Amino acid replacements in a minibinder against a HEPN domain protein

The target was a HEPN domain-containing protein from Bacteroidota.

Target sequence: MRAHLPHLSKQQVIQLAKLIEKILLVLQPELIWCLGTRTTIMQDWSCFWPGEGYRETIFPTTFDLMILTTDTEKRPEYELIQLIEQQAASLPCEITCMVQKYAAFMEGLPAGYRFDTTVYRKAVPVYSNGKPLTADLPVEPTKEEMKTRITIQWNRCFTTAQRFIKTATDCQQDNWPEQAVFNLHQAAQHTCMALLRGITGYRSTTHNLSRLLALIDNFSMEPSVIFPRLTREETELFNLLNKAYSDARYKEDYTVPAEKAAILIDRIKELMSVAKSLYQEKLQELDREQPIVFPITTTHETTA

Starting binder sequence: RKIYIDIDDDDDFDDPDDFIQFMLDIIRDYLRDRGLPINLVLKLRQRRDDDDNDVYEIIVYDPDGDPGDYDVFFFRRRR

Folding the sequences together gives this model.
């Protein structure tokens, strides 16, 4: 394990090492990168707890990994992702992974694919079978070329999401909550696709909103806050949305409470608003000549 | 609302969990003027910036509040 992950605790380094060992049981990777780590902390209060009475529960770490497989791998990506993510079920950690063949990744680098070149330049290698990783990268786009590329990729998906939210609103007005929620799922999916393609260049075709939000969490957790899944009620509301794509098509007695559809419309409007703000911030970053200013400074003092 | 905080740190944290607690204390102090909620959810993501500083993005919200009502803290740990 490289020392380039100094922010991980000793326990988290051990968890990651064990996770990699489990991944090796189901496939033979050429390379694994860590793209980032995430955690959730809940603060609770009791008058019977010491001090101010606050305590924190730290939830298991989620590791965001990019896995390059051998070129002889025959199993489809979705099957590999499912197998790999199941390996975390026996560990006190979680994984969100992306899978690609080594040759496909290496071909994407000279082609200038935004996602692949970013991973190559900035991600942290955590496993290698020893195969050399060298590539000739094209000249980086100008700021204007990058803004144009981002805008095209964003608009392609986000325009579709805007049409779906309008259709869902029309369905709600006609008291068709089942059709409303189906269209809300499609609005959410295309909003998430707009974020992934616009911000990172990553292209996903999944209809699973839980997976799309997990992929987005690697660069912004703000969309996930719109759909909290900590309580049973929250999870049931999210599942109503997430399953709508399949249930509306195949479930014979599919019904949706009108009050739930109304809540979900408001949630999708908020999701789209947050997504547009993140997109605008990405464009602003490209125009910025100076790093973001951190105007508040604090000093840690060590007590003797 | 997005809050950006530089931490002038002489690398005295022995355990990353101690650094997390330090950031939580700062967040609680910031929120104190609005009244600390009984429950608080913090979603933490770690990254490095272009200068190899550690940046911590922490989204803070009241689980009983409105979903769009959250704060985002960016802590940069300078070397």
């Amino acid at each position: 394990m490289r020392a380039h992950l100094p922010h991980l605790s000793k326990q988290q380094v051990i968890q990651l090492a064990k996770l990699i060992e489990k991944i090796l049981l189901v496939l033979q990777p050429e390379l694994i990168w860590c793209l980032g780590t995430r955690t959730t902390i809940m603060q609770d209060w009791s008058c019977f707890w010491p001090g101010e009475g606050y305590r924190e529960t730290i939830f298991p770490t989620t590791f965001d990994l990019m896995i390059l497989t051998t070129d002889t791998e025959k199993r489809p990506e979705y099957e590999l992702i499912q197998l790999i993510e199941q390996q975390a079920a026996s560990l006190p950690c979680e994984i969100t992974c992306m899978v690609q063949k080594y040759a496909a990744f290496m071909e994407g680098l000279p082609a200038g694919y935004r996602f692949d070149t970013t991973v190559y330049r900035k991600a942290v290698p955590v496993y290698s079978n020893g195969k050399p990783l060298t590539a000739d990268l094209p000249v980086e786009p100008t700021k204007e070329e990058m803004k144009t590329r981002i805008t095209i990729q964003w608009n392609r998906c986000f325009t579709t999401a805007q049409r779906f939210i309008k259709t869902a609103t029309d369905c709600q007005q006609d008291n068709w909550p089942e059709q409303a929620v189906f269209n809300l799922h499609q609005a959410a999916q295309h909003t998430c696709m707009a974020l992934l393609r616009g911000i990172t260049g990553y292209r996903s075709t999944t209809h699973n909103l839980s997976r799309l939000l997990a992929l987005i969490d690697n660069f912004s957790m703000e969309p996930s806050v719109i759909f909290p899944r900590l309580t049973r009620e929250e999870t049931e509301l999210f599942n109503l949305l997430n399953k709508a794509y399949s249930d509306a098509r195949y479930k014979e007695d599919y019904t949706v409470p009108a009050e739930k559809a109304a809540i979900l419309i408001d949630r999708i409007k908020e999701l789209m608003s947050v997504a547009k703000s993140l997109y605008q911030e990405k464009l602003q970053e490209l125009d910025r000549e100076q790093p973001i200013v951190f105007p508040i400074t604090t000093t840690h003092e060590t007590t003797a | 609302r997005k809050i950006y905080i530089d931490i002038d740190d002489d690398d005295d944290f022995d355990d990353p969990d101690d650094f997390i607690q330090f950031m939580l204390d700062i967040i609680r102090d910031y929120l104190r003027d609005r009244g600390l909620p009984i429950n608080l959810v913090l979603k933490l993501r770690q990254r490095r910036d272009d200068d190899d500083n550690d940046v911590y993005e922490i989204i803070v919200y009241d689980p009983d509040g409105d979903p769009g009502d959250y704060d985002v803290f960016f802590f940069r740990r300078r070397r």

All structures and binding changes described here were computed for each variant, not measured.

The first mutant was p.Tyr61Phe + p.Phe74Glu. In the starting binder, the initial template, Tyr61 on strand 3 rested against target Val225, and Phe74 on strand 4 against target Phe294. The pair was expected to reduce affinity. Phe61 kept Val225 and added target Leu230, but Glu74 had no lasting partner, and strand 1 lost contacts with target Ile292 and Ile296. A charge beside an aromatic ring may have loosened this region.

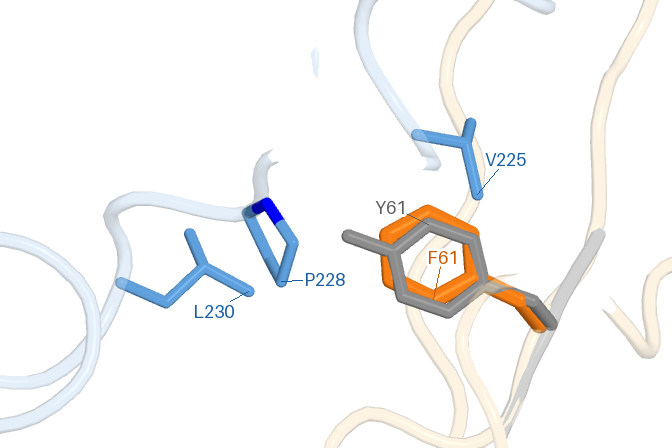
The p.Tyr61Phe replacement near target Val225, Pro228 and Leu230, with the old side chain gray, the new one orange and target residues blue. Throughout, dashed lines are the polar contacts of just the one model drawn; some don't hold up in repeat predictions, and the text doesn't count them.

Next came p.Lys2Thr + p.Leu42His. Lys2 on strand 1 formed salt bridges with target Glu222 and Glu281, while Leu42 on strand 2 met target Ile41 through backbone hydrogen bonding and packing. This mutant ranked far lower. It could not be placed reliably on the target, so losing the charge and putting a polar ring beside Ile41 both remained possible causes.

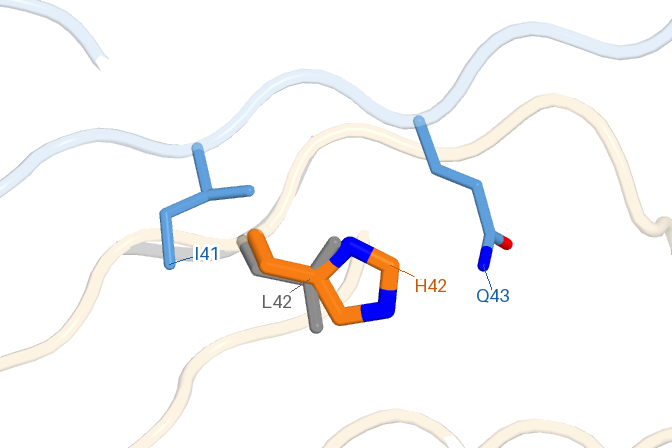
The p.Leu42His replacement near target Ile41 and Gln43.

In p.Phe13Trp + p.Leu40Glu, the original loop residue Phe13 lay against target His300, and Leu40 on strand 2 both packed and paired its backbone with target Gln43. The mutant was predicted to bind worse. Trp13 made no consistent contact, and Glu40 kept only the backbone bond, suggesting that lost packing mattered at one or both sites.

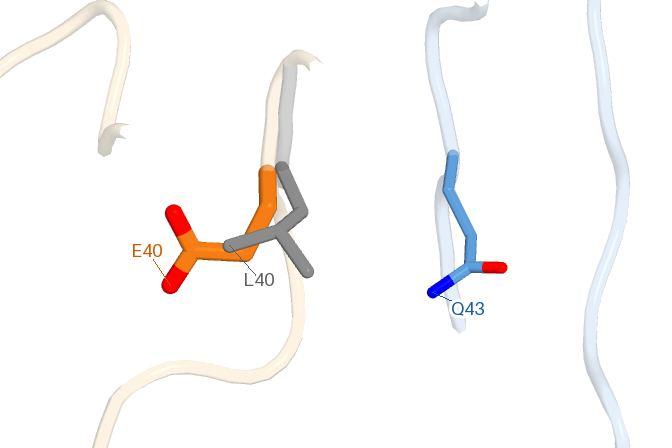
The p.Leu40Glu replacement beside target Gln43.

The mutant p.Arg47Thr + p.Arg79Leu changed two arginines, on strand 2 and at the C terminus, neither with a regular target partner. It was expected to enhance affinity and became the template. Thr47 hydrogen-bonded to the backbone of target Leu35, and binder Arg45 gained a bond to the backbone of target Asp217, while Leu79 stayed unengaged. Threonine favors strands and may have steadied this one, though neither replacement was tested alone.

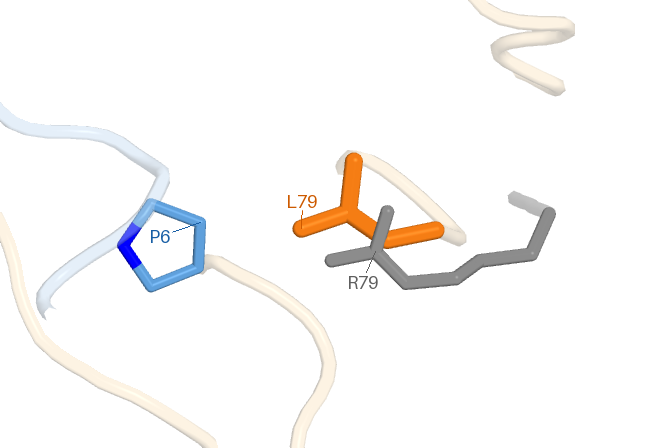
The p.Arg79Leu replacement near target Pro6.

With p.Asp10Lys + p.Ile20Thr, the changes fell on a loop aspartate near the like charge of target Glu301 and a helix isoleucine that grazed target Ile41. The ranking hardly moved, and the template stayed. Lys10 lay against target Thr299 and Glu301 and made a backbone bond with His300, while Thr20 remained marginal. Contacts with this target tail apparently added little.

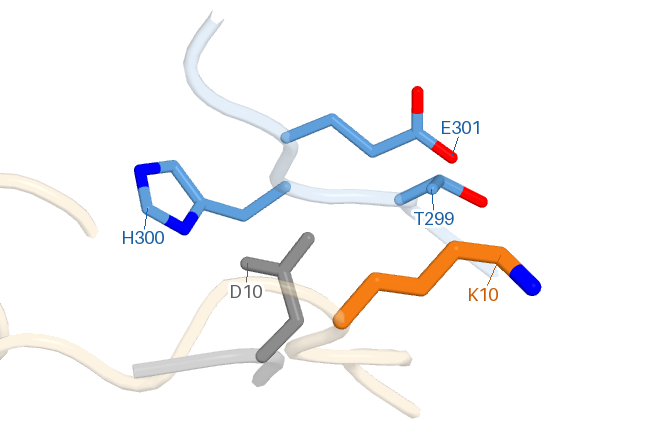
The p.Asp10Lys replacement near target Thr299, His300 and Glu301.

Then came p.Gln46Ala + p.Tyr70Phe. Gln46 on strand 2 hydrogen-bonded to the backbone of target His7 and paired with target Thr37. Tyr70 on strand 4 hydrogen-bonded to target Glu222 and packed against it and Val225. The mutant ranked higher and was carried forward. Ala46 retained the backbone pairing and Phe70 the packing. Polar groups give up water on binding, so the two lost hydrogen bonds may not have repaid that cost.

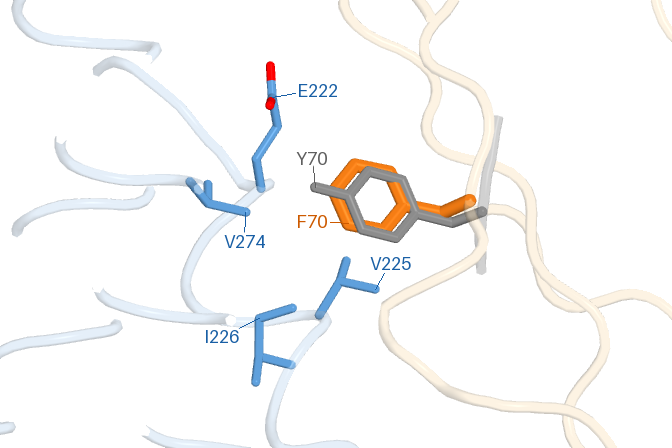
The p.Tyr70Phe replacement near target Glu222, Val225, Ile226 and Val274.

In p.Ile5Tyr + p.Gly68Arg, Ile5 on strand 1 had only brushed target Thr297, and loop residue Gly68 target Ile226 and Glu270. Predicted binding was essentially unchanged. Tyr5 stayed peripheral, while Arg68 reached target Glu270 and Arg267, where repulsion from the latter may have offset the added contact.

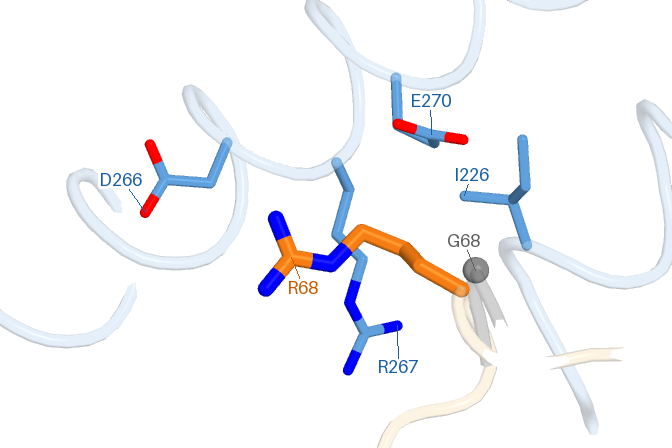
The p.Gly68Arg replacement near target Ile226, Asp266, Arg267 and Glu270.

The mutant p.Lys2Arg + p.Ile5Tyr repeated that tyrosine and altered the lysine bridging target Glu222 and Glu281. It ranked level with the template. Arg2 of the binder kept the Glu222 salt bridge and traded Glu281 for a hydrogen bond to target Ser277, plausibly an even exchange. Tyr5 again made scant contact.

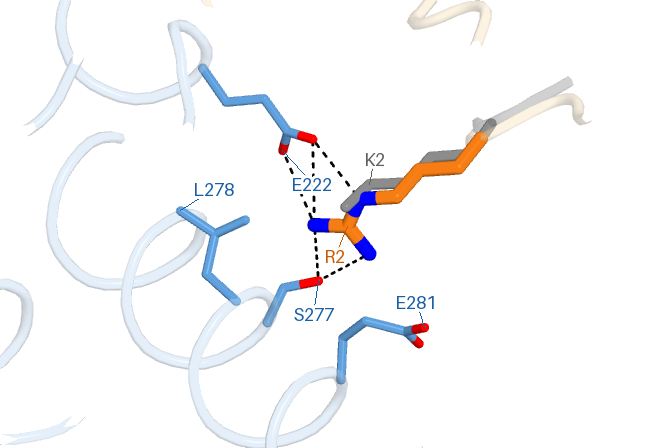
The p.Lys2Arg replacement near target Glu222, Ser277, Leu278 and Glu281.

Next, p.Asp29Arg + p.Ile59Val changed a helix residue without a steady partner and a strand 3 residue resting on target Met221, Glu222 and Val225. It was expected neither to help nor to hurt. Arg29 found no partner, and Val59 lost Glu222 but kept the two hydrophobic neighbors, which probably mattered more.

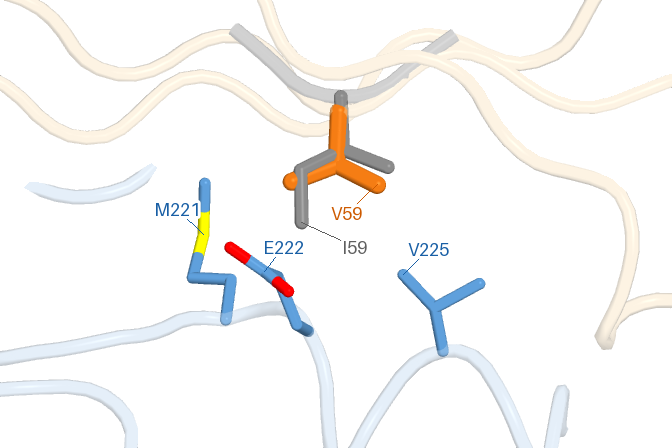
The p.Ile59Val replacement near target Met221, Glu222 and Val225.

In p.Ile3Tyr + p.Ile20Val, neither isoleucine, on strand 1 or the helix, had consistently touched the target. The ranking was much the same. Neither new side chain engaged it either, as would suit positions outside the interface.

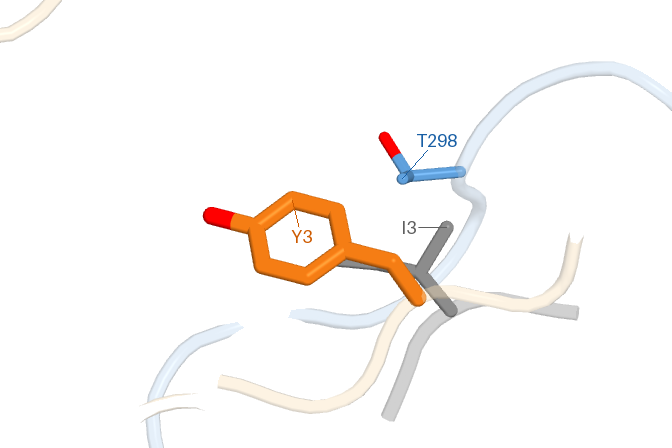
The p.Ile3Tyr replacement near target Thr298.

For p.Leu44Val + p.Asp54Ile, Leu44 on strand 2 had paired its backbone with target Thr39, and Asp54 on strand 3 had hydrogen-bonded to and rested on target His7. No clear change in affinity was predicted. Val44 kept the pairing and added packing on Thr39, while Ile54 lay against target Pro6 and His7. These gains may have balanced the lost hydrogen bonds of binder residues 54 and 47.

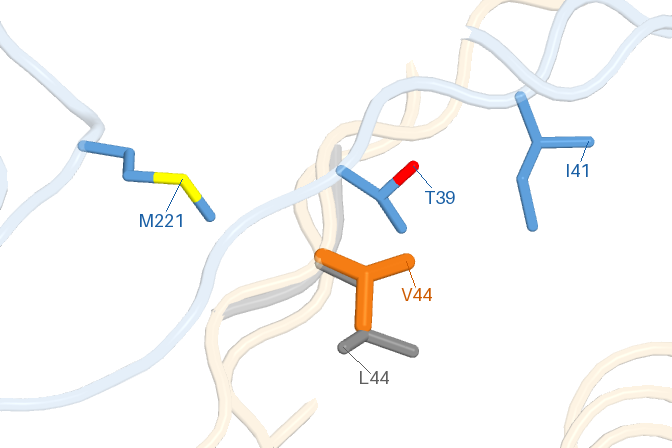
The p.Leu44Val replacement near target Thr39, Ile41 and Met221.

The mutant p.Arg48Gln + p.Glu57Pro followed. Arg48 on strand 2 bonded to the backbone of target His4 and lay along His4 and Pro6. Glu57 on strand 3 touched target Ser220 and bonded to the Met221 backbone, near the like charge of Glu222. The pair was expected to reduce affinity sharply. Gln48 shifted to target Arg2, Pro57 lost its partners, and binder Pro16 left target His7 and Leu8. Losing the arginine could have released the target's N-terminal segment, and proline, lacking an amide hydrogen, could have disrupted the sheet.

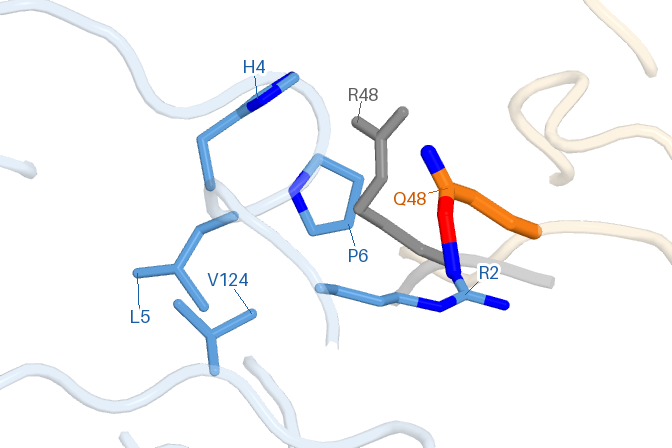
The p.Arg48Gln replacement near target Arg2, His4, Leu5, Pro6 and Val124.

In p.Leu36Phe + p.Ile38Gly, both in a loop, Leu36 had skimmed target Tyr54, and Ile38 had made packing and backbone contacts with target Trp45. The mutant ranked alongside the template. Phe36 and Gly38 made only glancing contact, but binder Pro37 and Asn39 engaged Trp45, perhaps compensating.

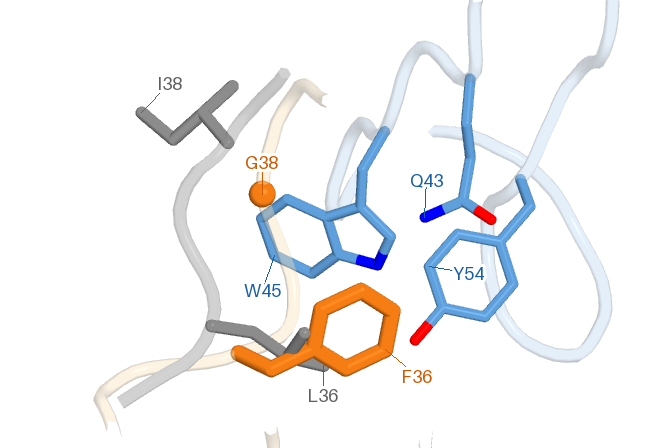
The p.Ile38Gly and p.Leu36Phe replacements near target Gln43, Trp45 and Tyr54.

With p.Lys2His + p.Ile38Leu, the residues contacting the target's Glu222 and Glu281 pair and its Trp45 were revisited. Predicted binding was again similar. His2 hydrogen-bonded to Glu222, and Leu38 kept the Trp45 packing, with a backbone bond to target Gln43. The salt bridges at position 2 thus seemed dispensable when a polar contact remained.

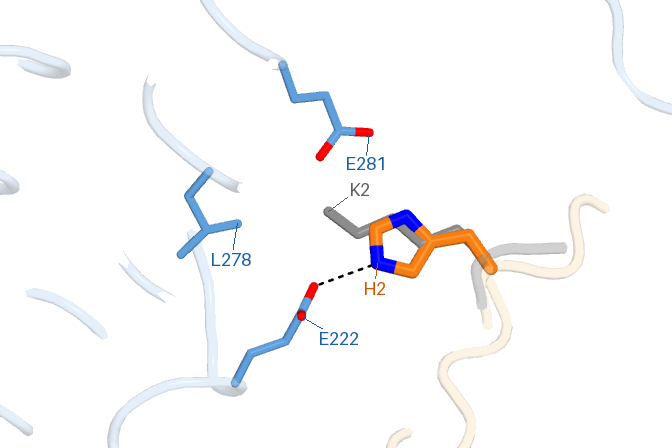
The p.Lys2His replacement near target Glu222, Leu278 and Glu281.

In p.Arg48Glu + p.Asp66Glu, Arg48 had held target His4 and Pro6, and loop residue Asp66 had sat near the like charge of target Glu270. This mutant was predicted to bind much worse. Glu48 formed a salt bridge with target Arg2, Glu66 had no stable contact, and binder Pro16 again left target His7 and Leu8. Two large drops sharing this shift pointed to the loss of Arg48, although each involved a second replacement.

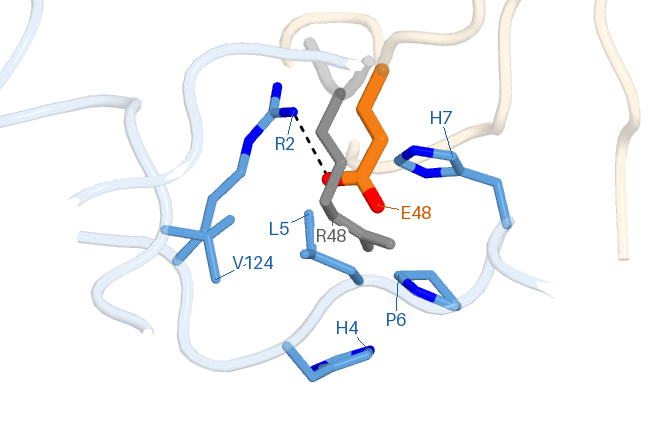
The p.Arg48Glu replacement near target Arg2, His4, Leu5, Pro6, His7 and Val124.

The best design was p.Gln46Ala + p.Arg47Thr + p.Tyr70Phe + p.Arg79Leu. It was predicted to bind far better than the starting binder, with a confidently modelled interface.

Final binder sequence: RKIYIDIDDDDDFDDPDDFIQFMLDIIRDYLRDRGLPINLVLKLRATRDDDDNDVYEIIVYDPDGDPGDFDVFFFRRRL

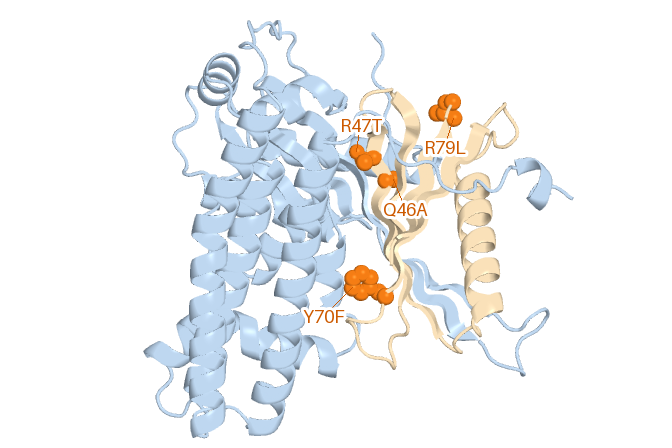
The final complex, with the target pale blue, the binder pale orange and side chains that differ from the start shown as orange spheres.

The predictions favored a binder that pairs strand 2, through positions 40, 42, 44 and 46, with target Gln43, Ile41, Thr39 and Thr37. Leucine suited 40 and 42, leucine or valine 44, and the smaller alanine and threonine 46 and 47. Two binder arginines reached the target backbone: Arg45, never varied, at Asp217 to Phe219, and Arg48 at His4. Hydrophobic side chains covered the patch around target Met221 and Val225, with isoleucine or valine at 59 and aromatic rings at 61 and 70. Position 2 accepted lysine, arginine or histidine facing target Glu222.

The predictions argued against replacing Arg48, placing proline in strand 3, or putting polar or charged groups at 40, 42 or 74, though all these warnings came from paired replacements. Changes at peripheral binder positions such as 3, 5, 10, 20 and 29 brought no predicted gain.